# Designing a nanobody against a DUF4177 protein

The target was a DUF4177 domain-containing protein from Chloroflexota, and the sequence used may represent a single domain of it. Its site combined two helical stretches with neighbouring strand and loop residues.

Target sequence: MAKWEYLVRVFVCDKEDEVAVSYIMQEYPDRDWKELPKYDLLSLEAWLNQCGAEGWELVRLEPVDSVGKNGDLGFIYPQVNTWRHQHLCVFKRPAAAL

Starting nanobody: QVQLQESGGGLVQAGGSLRLSCAASGTTSTFIWMGWYRQAPGKERELVAGILSNGYALYADSVKGRFTISRDNAKNTVYLQMNSLKPEDTAVYYCAVRPSPIGSGFSRNHYWGQGTQVTVSS

Computed backbone of the complex, before any changes:
Amino acid sequence: MAKWEYLVRVFVCDKEDEVAVSYIMQEYPDRDWKELPKYDLLSLEAWLNQCGAEGWELVRLEPVDSVGKNGDLGFIYPQVNTWRHQHLCVFKRPAAAL
Amino acid sequence: QVQLQESGGGLVQAGGSLRLSCAASGTTSTFIWMGWYRQAPGKERELVAGILSNGYALYADSVKGRFTISRDNAKNTVYLQMNSLKPEDTAVYYCAVRPSPIGSGFSRNHYWGQGTQVTVSS
């Protein structure tokens, strides 16, 4: 019987976030990260590749508008005119061998 | 739950060395990020050095070449070797860890230590 392990995260690719900066500098050492836009896709790409290197397959990537104080997700809809580049990410990988 | 135990601070003369360590307990998970921050009186807390779970290290410009960060994932412990210390390195040094790689630069997902004083006399 196939078993899956899941990783669920809200991801924000903000160049002011030290984890995001570390991913960018690790994967793209020749880029001047200070010149990148605040929400550049390089940090999302680097994060996805890091998850993939650990065996995680992306199942769903969905932009979300906000995360409330109780964990509520605000999803993107046509009337939204600003987006903070938050993504709901769901990954899976095979569970450890029995 | 997660508790951080810092050690290794103290008083040292300029040009000297100190080694800080910080052990995390209360979890079996590996932290994606472990780091050292410092705050001098009247200043904002600043990142000194941080290290990803895969070993990639990031340093503040002011400490490059003098400080070395490392981690032992099996022990959930992070170390900061501080060499060639200067009086301007005087601050309270805080250990911090992040279990989640996702954030906007806010510290709400960090677990923080209580801090250890480093004083560098001239």

One helical stretch carried target E18, V19, V21, S22, M25 and Q26, and the other W47, Q50, C51 and E54. The strand contributed L7, R9, F11 and V12, and loops supplied D17 and W56. Residues are numbered sequentially along each chain, without an antibody numbering scheme.

All structures and outcomes here were computed, not measured. The starting nanobody, which could not be placed reliably on the target, served as the first running best.

## The CDR loops and the helix around target S22

Round 1. Following W33→N + I102→M, predicted binding to the target was reduced. The mutations removed a large aromatic from CDR1 and put a flexible side chain in place of a branched one in CDR3. Neither design had a dependable pose, so contacts could not explain the loss.

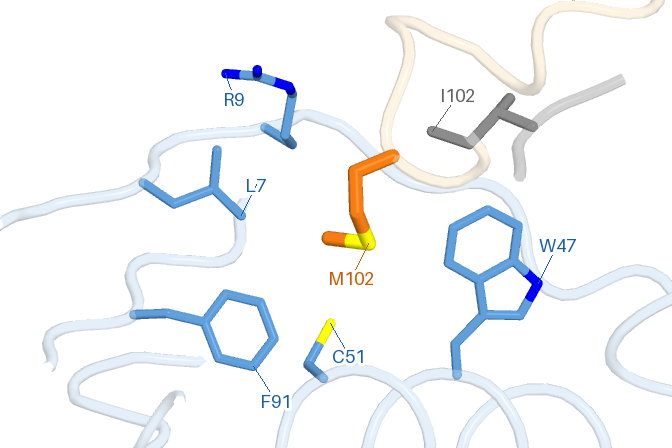
Binder I102→M, with the old binder laid onto the new pose, the old side chain gray, the new one orange, and target L7, R9, W47, C51 and F91 blue. Dashes in these pictures mark polar contacts in a single prediction; the text counts only contacts that most of the models share.

Round 2. What Y56→D + P101→K + S104→E produced was weaker predicted binding. Three charges entered CDR2 and CDR3, at the expense of an aromatic ring and a loop-stiffening proline. The binder's placement remained uncertain, as did the cause.

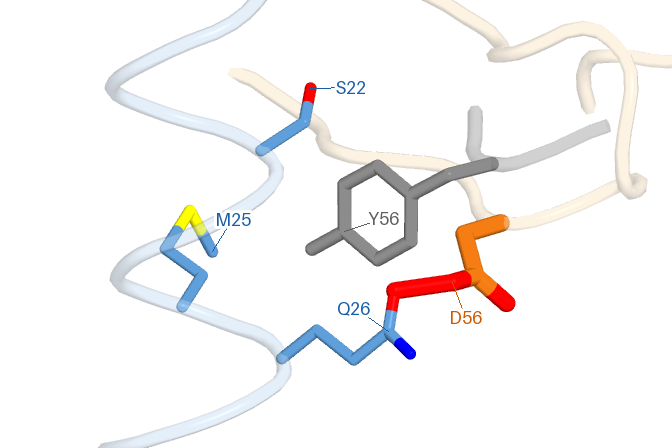
Binder Y56→D with target S22, M25 and Q26.

Round 3. Y56→L + L58→E vs. the running best: weaker, by prediction. CDR2 kept a hydrophobic side chain at 56 and took on an acid at 58, but no trustworthy pose emerged to interpret.

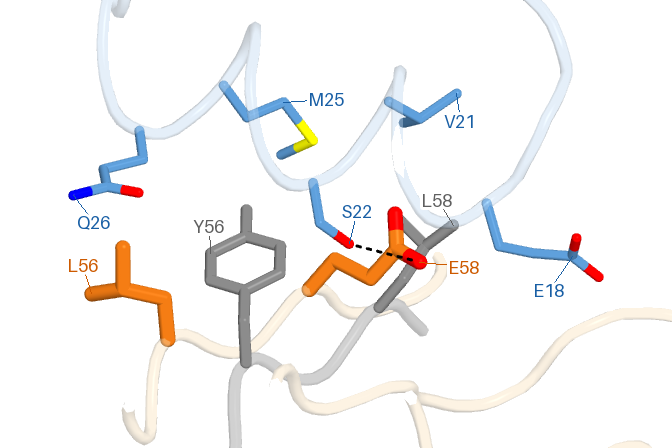
Binder Y56→L + L58→E with target E18, V21, S22, M25 and Q26.

Round 4. With L52→E + Y56→V + R98→N, affinity for the target was expected to decrease. The binder became more negative and again lost the ring at 56. Its contacts were still unresolved.

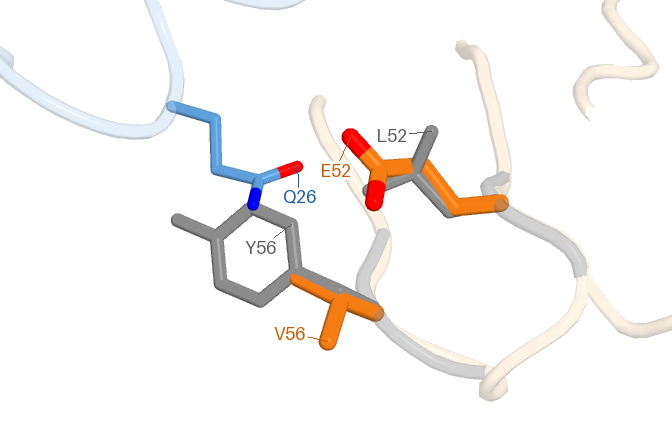
Binder L52→E + Y56→V with target Q26, the old binder laid onto the new pose.

Round 5. In the presence of W33→N + Y56→R + G103→Q, modelled binding appeared diminished. Two aromatics gave way to polar or charged side chains, and CDR3 lost a flexible glycine. There was no reliable complex to show which change mattered.

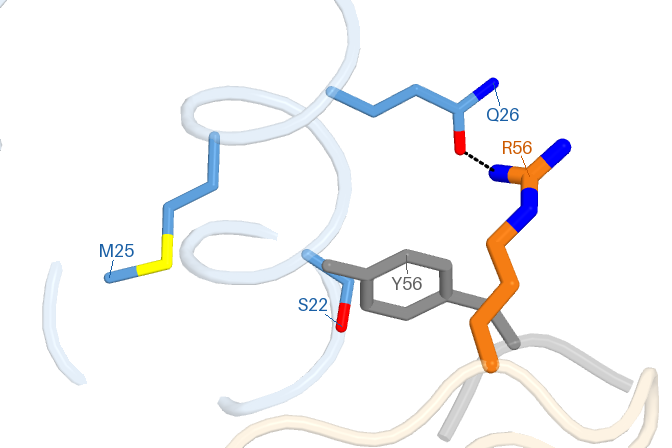
Binder Y56→R with target S22, M25 and Q26.

Round 6. Following Y56→F + L58→K + G103→Y, predicted binding was essentially unaltered, and the starting design remained the running best. This variant did, however, settle into a definite pose. Binder F56 lay against target S22, M25 and Q26, binder K58 leaned on M25, and binder Y103 found no lasting partner. Residues three or four apart share a face of a helix, which gave the phenyl ring a continuous surface to cover.

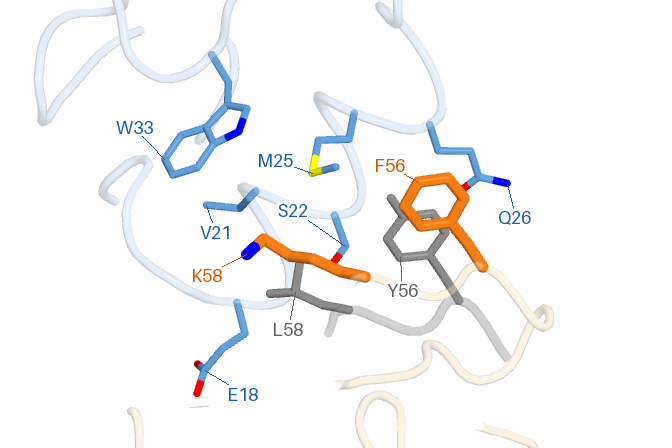
Binder Y56→F + L58→K with the target's E18, V21, S22, M25, Q26 and W33.

Round 7. What I32→M + Y56→E + R98→L produced was weaker computed binding. Position 56 became acidic, CDR1 gained a methionine and CDR3 lost a positive charge. Like the starting design, this variant lacked a clear placement from which to read a cause.

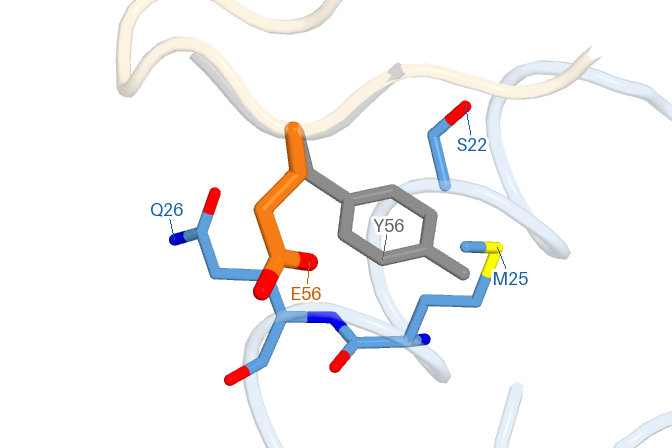
Binder Y56→E with target S22, M25 and Q26, the old binder laid onto the new pose.

Round 8. Y56→F + S104→D + H110→K vs. the running best: stronger, by prediction. All three mutations were carried forward. A defined pose appeared, with binder F56 again covering target S22, M25 and Q26. Binder K110 formed a salt bridge with target E18, while binder D104 made no consistent contact.

Both designs with a clear pose so far shared F56. This suggested that the patch suited an aromatic ring without tyrosine's hydroxyl, although that mutation was never tested alone.

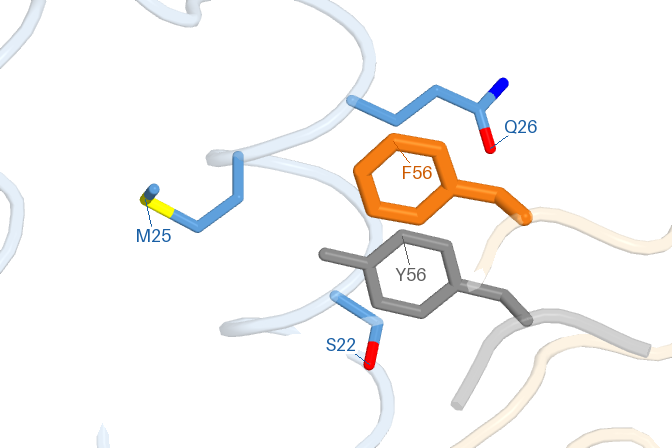
Binder Y56→F with target S22, M25 and Q26.

## Both target helices and the edge of the strand

Round 9. With L52→F + F56→Y + S100→R, affinity was expected to decrease sharply. Binder L52 had rested on target S22, binder F56 had covered its helical patch, and binder S100 had hydrogen-bonded to target E54. Afterwards the pose was no longer dependable. The return of tyrosine fitted the earlier inference, but added bulk at 52 or 100 could also have been responsible.

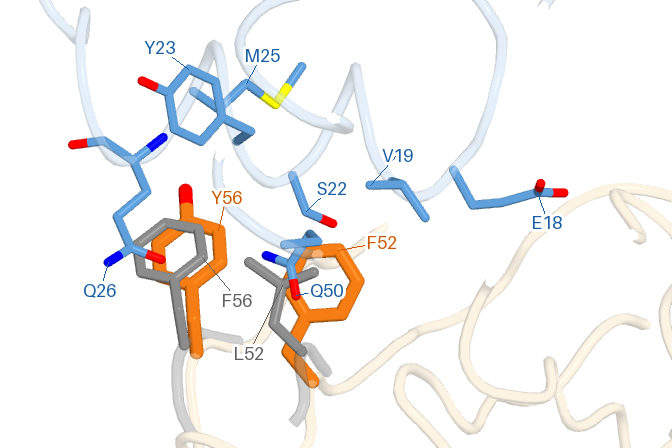
Binder L52→F + F56→Y with target E18, V19, S22, Y23, M25, Q26 and Q50.

Round 10. In the presence of W33→R + L58→V + I102→D, modelled binding appeared greatly diminished, and the placement became uncertain. Binder W33 had lain against target E18 and hydrogen-bonded to S22, whereas binder L58 had only grazed that helix. Binder I102 had contacted target E54 and W56, with a backbone hydrogen bond to R9. An aspartate there may have been repelled by E54, though losing the tryptophan was also a plausible cause.

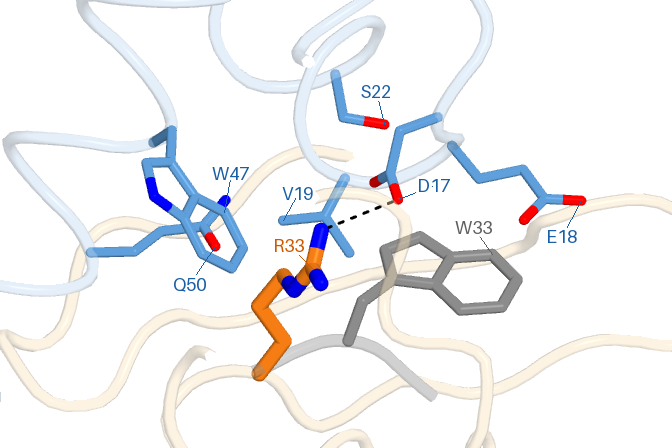
Binder W33→R with target D17, E18, V19, S22, W47 and Q50.

Round 11. Following L52→N + R108→Y, predicted binding was enhanced, and both mutations were kept. Where leucine had simply touched target S22, binder N52 hydrogen-bonded to S22 and Q26 and also met Y23. An amide can both donate and accept hydrogen bonds, which suited these polar neighbours. Binder R108 had brushed target V12, and Y108 had no stable contact in this model.

The interface also shifted elsewhere. Binder I32 traded target Q50 for a backbone hydrogen bond to Y23, and binder W33 settled against V19 and S22. Binder R98 lost its salt bridge to target E18, and binder P101 left C51.

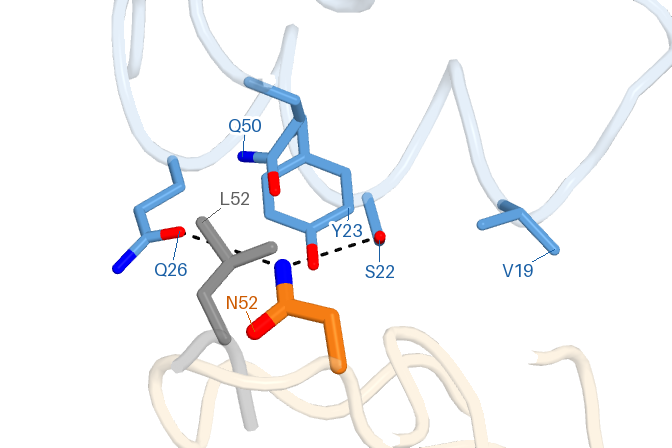
Binder L52→N with target V19, S22, Y23, Q26 and Q50.

Round 12. What S53→I + G103→D + K110→T produced was weaker predicted binding. Binder I53 still touched target Y23 but lacked the serine's hydrogen bonds to it, and binder T110 lost the salt bridge to E18. Binder D103 gave up the glycine's faint contact with target R9. The missing polar interactions were the likely cost.

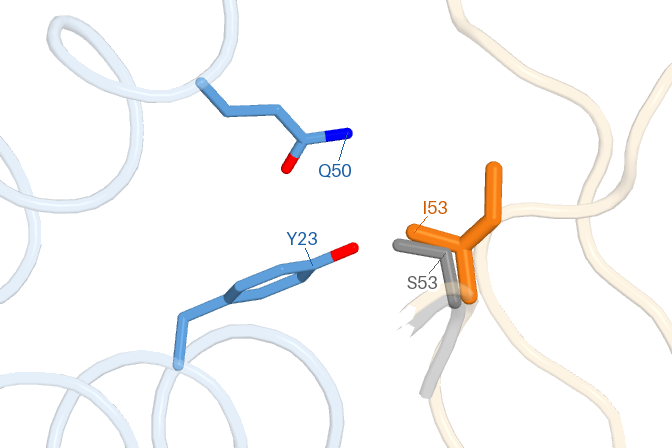
Binder S53→I with target Y23 and Q50.

Round 13. S53→R + N54→S + I102→V vs. the running best: much stronger, by prediction. This variant became the running best. Binder position 53 exchanged its hydrogen bonds to target Y23 for a salt bridge with target E54, and the smaller binder S54 preserved a hydrogen bond to Q26. Binder V102 occupied the same largely hydrophobic patch as the isoleucine, formed by target L7, C51, E54 and W56, but without the backbone hydrogen bond to R9.

Binder I32 and P101 gained contact with target Q50, and P101 with W47 too. Meanwhile, I32 lost its bond to Y23, and binder W33 no longer pressed on V19 and S22. The binder seemed to have shifted its grip toward the second helix, an effect that could not be assigned to any one mutation.

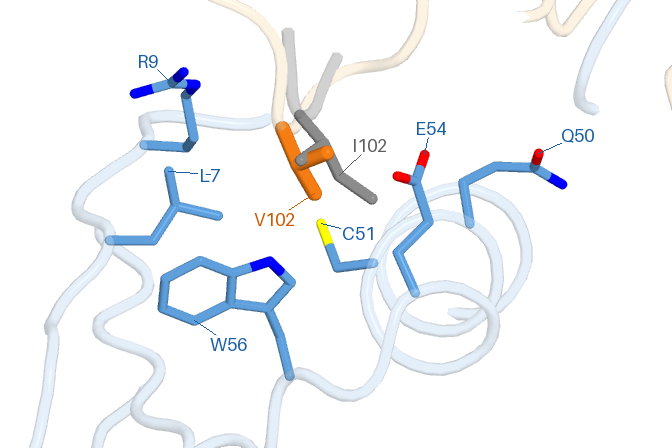
Binder I102→V with target L7, R9, Q50, C51, E54 and W56.

## The surface around target V19, W47 and E54

Round 14. With S29→K + N52→L + G103→D, affinity was expected to stay about level, and the mutations were not kept. Binder position 29 had no steady partner in either form. Binder L52 replaced the hydrogen bond to target Q26 with simple packing, while binder D103 lost the backbone bond to R9 and sat near the like-charged target E54.

Binder Y37 also lost packing against target E18, as did binder F106 against R9 and F11. New contacts may have compensated: binder W33 reached V19, binder R53 hydrogen-bonded to Q50, and binder R98 paired with E18.

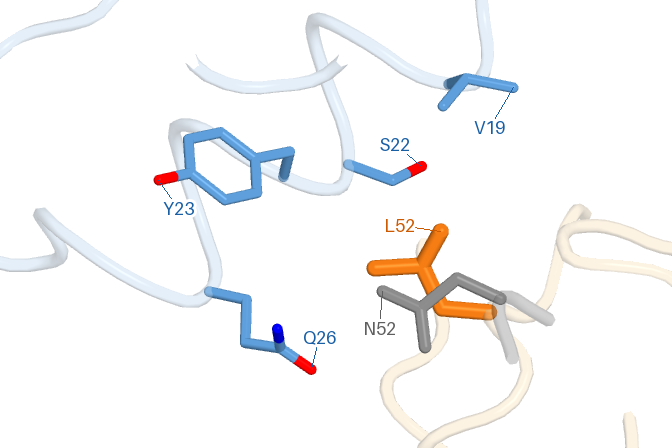
Binder N52→L with target V19, S22, Y23 and Q26.

Round 15. In the presence of I32→A + W33→F + F106→L, modelled binding appeared diminished. Binder I32 had fitted against target V19, W47 and Q50, but alanine only skimmed V19 and Q50. Binder F106 had covered target R9, F11 and W47, but leucine scarcely reached R9. Binder F33 kept contact with E18 and added S22.

Binder S100 and G103 also lost their hydrogen bonds to the target, although binder R98 gained a salt bridge to E18. Thinner packing around target W47 may have contributed to the decline.

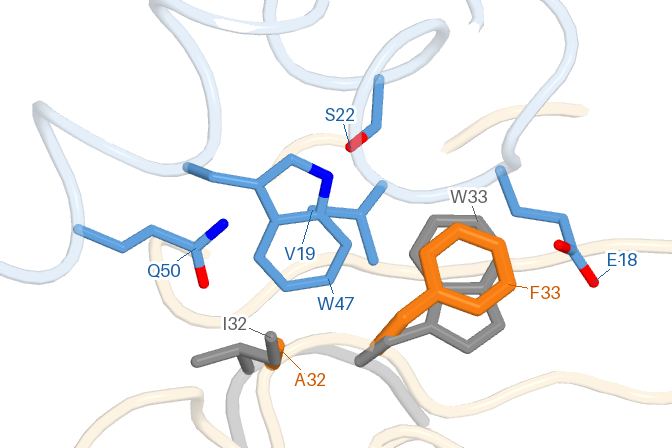
Binder I32→A + W33→F with target E18, V19, S22, W47 and Q50.

Round 16. Following N52→L + R53→S + V102→T, predicted binding was about the same, so the running best stood. Binder L52 again lay against target S22 and Q26, and binder S53 lost the salt bridge to E54, merely brushing Q50. Binder T102, similar in shape to valine, lost target L7 and W56 but hydrogen-bonded to E54. That bond and a renewed salt bridge from binder R98 to target E18 may have offset the losses.

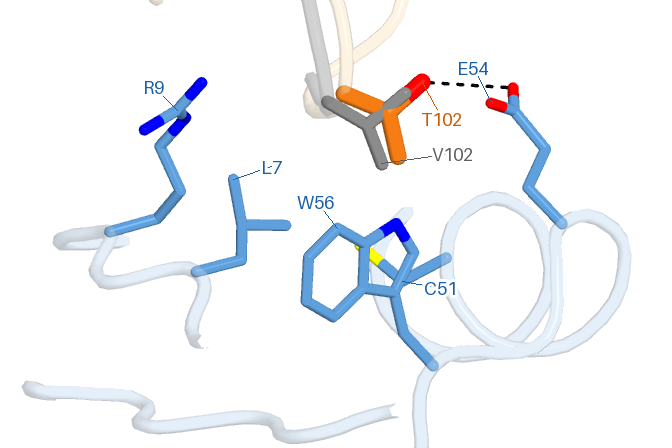
Binder V102→T with target L7, R9, C51, E54 and W56.

Round 17. What R53→I + F106→D + Y108→R produced was roughly unaltered predicted binding, and nothing was carried forward. Binder I53 lost the salt bridge to target E54. Binder F106 had covered target R9, F11 and W47, and binder Y108 had by now engaged F11, W47 and V12, hydrogen-bonding to the V12 backbone. Neither charged replacement held a contact.

Binder R98 gained the salt bridge to target E18 and binder S107 met W47, but other contacts slipped. The contacts did not readily explain why so much loss was tolerated.

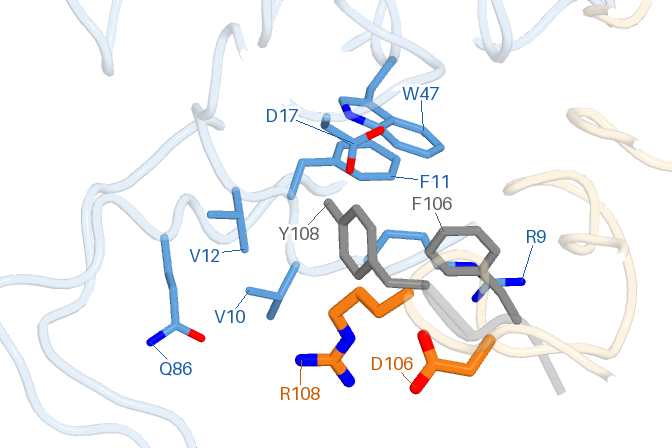
Binder F106→D + Y108→R with target R9, V10, F11, V12, D17, W47 and Q86.

## The interface as a whole

The best design overall came from round 13 and carried L52→N + S53→R + N54→S + Y56→F + I102→V + S104→D + R108→Y + H110→K. It was predicted to bind far better than the start, with moderate confidence in its modelled interface.

Final nanobody: QVQLQESGGGLVQAGGSLRLSCAASGTTSTFIWMGWYRQAPGKERELVAGINRSGFALYADSVKGRFTISRDNAKNTVYLQMNSLKPEDTAVYYCAVRPSPVGDGFSYNKYWGQGTQVTVSS

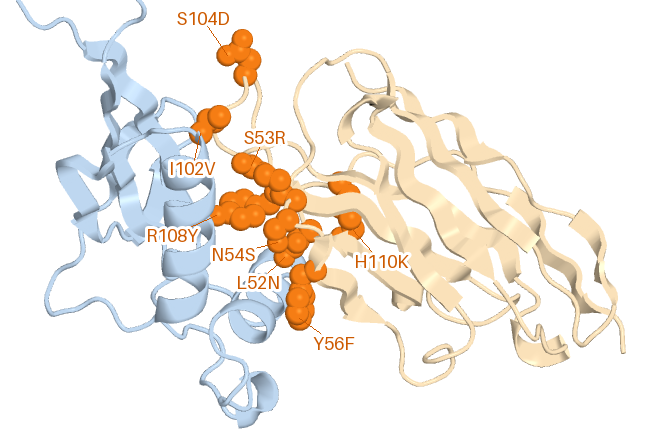
The whole final complex, with the target pale blue, the binder pale orange and side chains that differ from the start shown as orange spheres.

Because mutations always came in groups, the preferences at single positions remained inferences. On the first target helix, the predictions favored phenylalanine at binder 56, over S22, M25 and Q26. They also favored an aromatic at binder 33 and a positive charge at 110, both beside target E18. Small polar side chains at binder 52 and 54 hydrogen-bonded to Q26, although leucine was tolerated at 52.

Toward the second helix and the strand, the predictions favored a substantial hydrophobic side chain at binder 32 and a branched, uncharged one at 102. Binder S100 hydrogen-bonded to target E54, and the backbone of binder P101 and G103 held R9. Binder R53, F106 and Y108 made chemically sensible contacts but proved replaceable.

The changes to avoid were those found in designs with weaker predicted binding: anything tried at binder 56 other than phenylalanine, a polar or charged replacement for W33, an acid at 102, bulky residues at 52 and 100 together, alanine at 32, and loss of the positive charge at 110.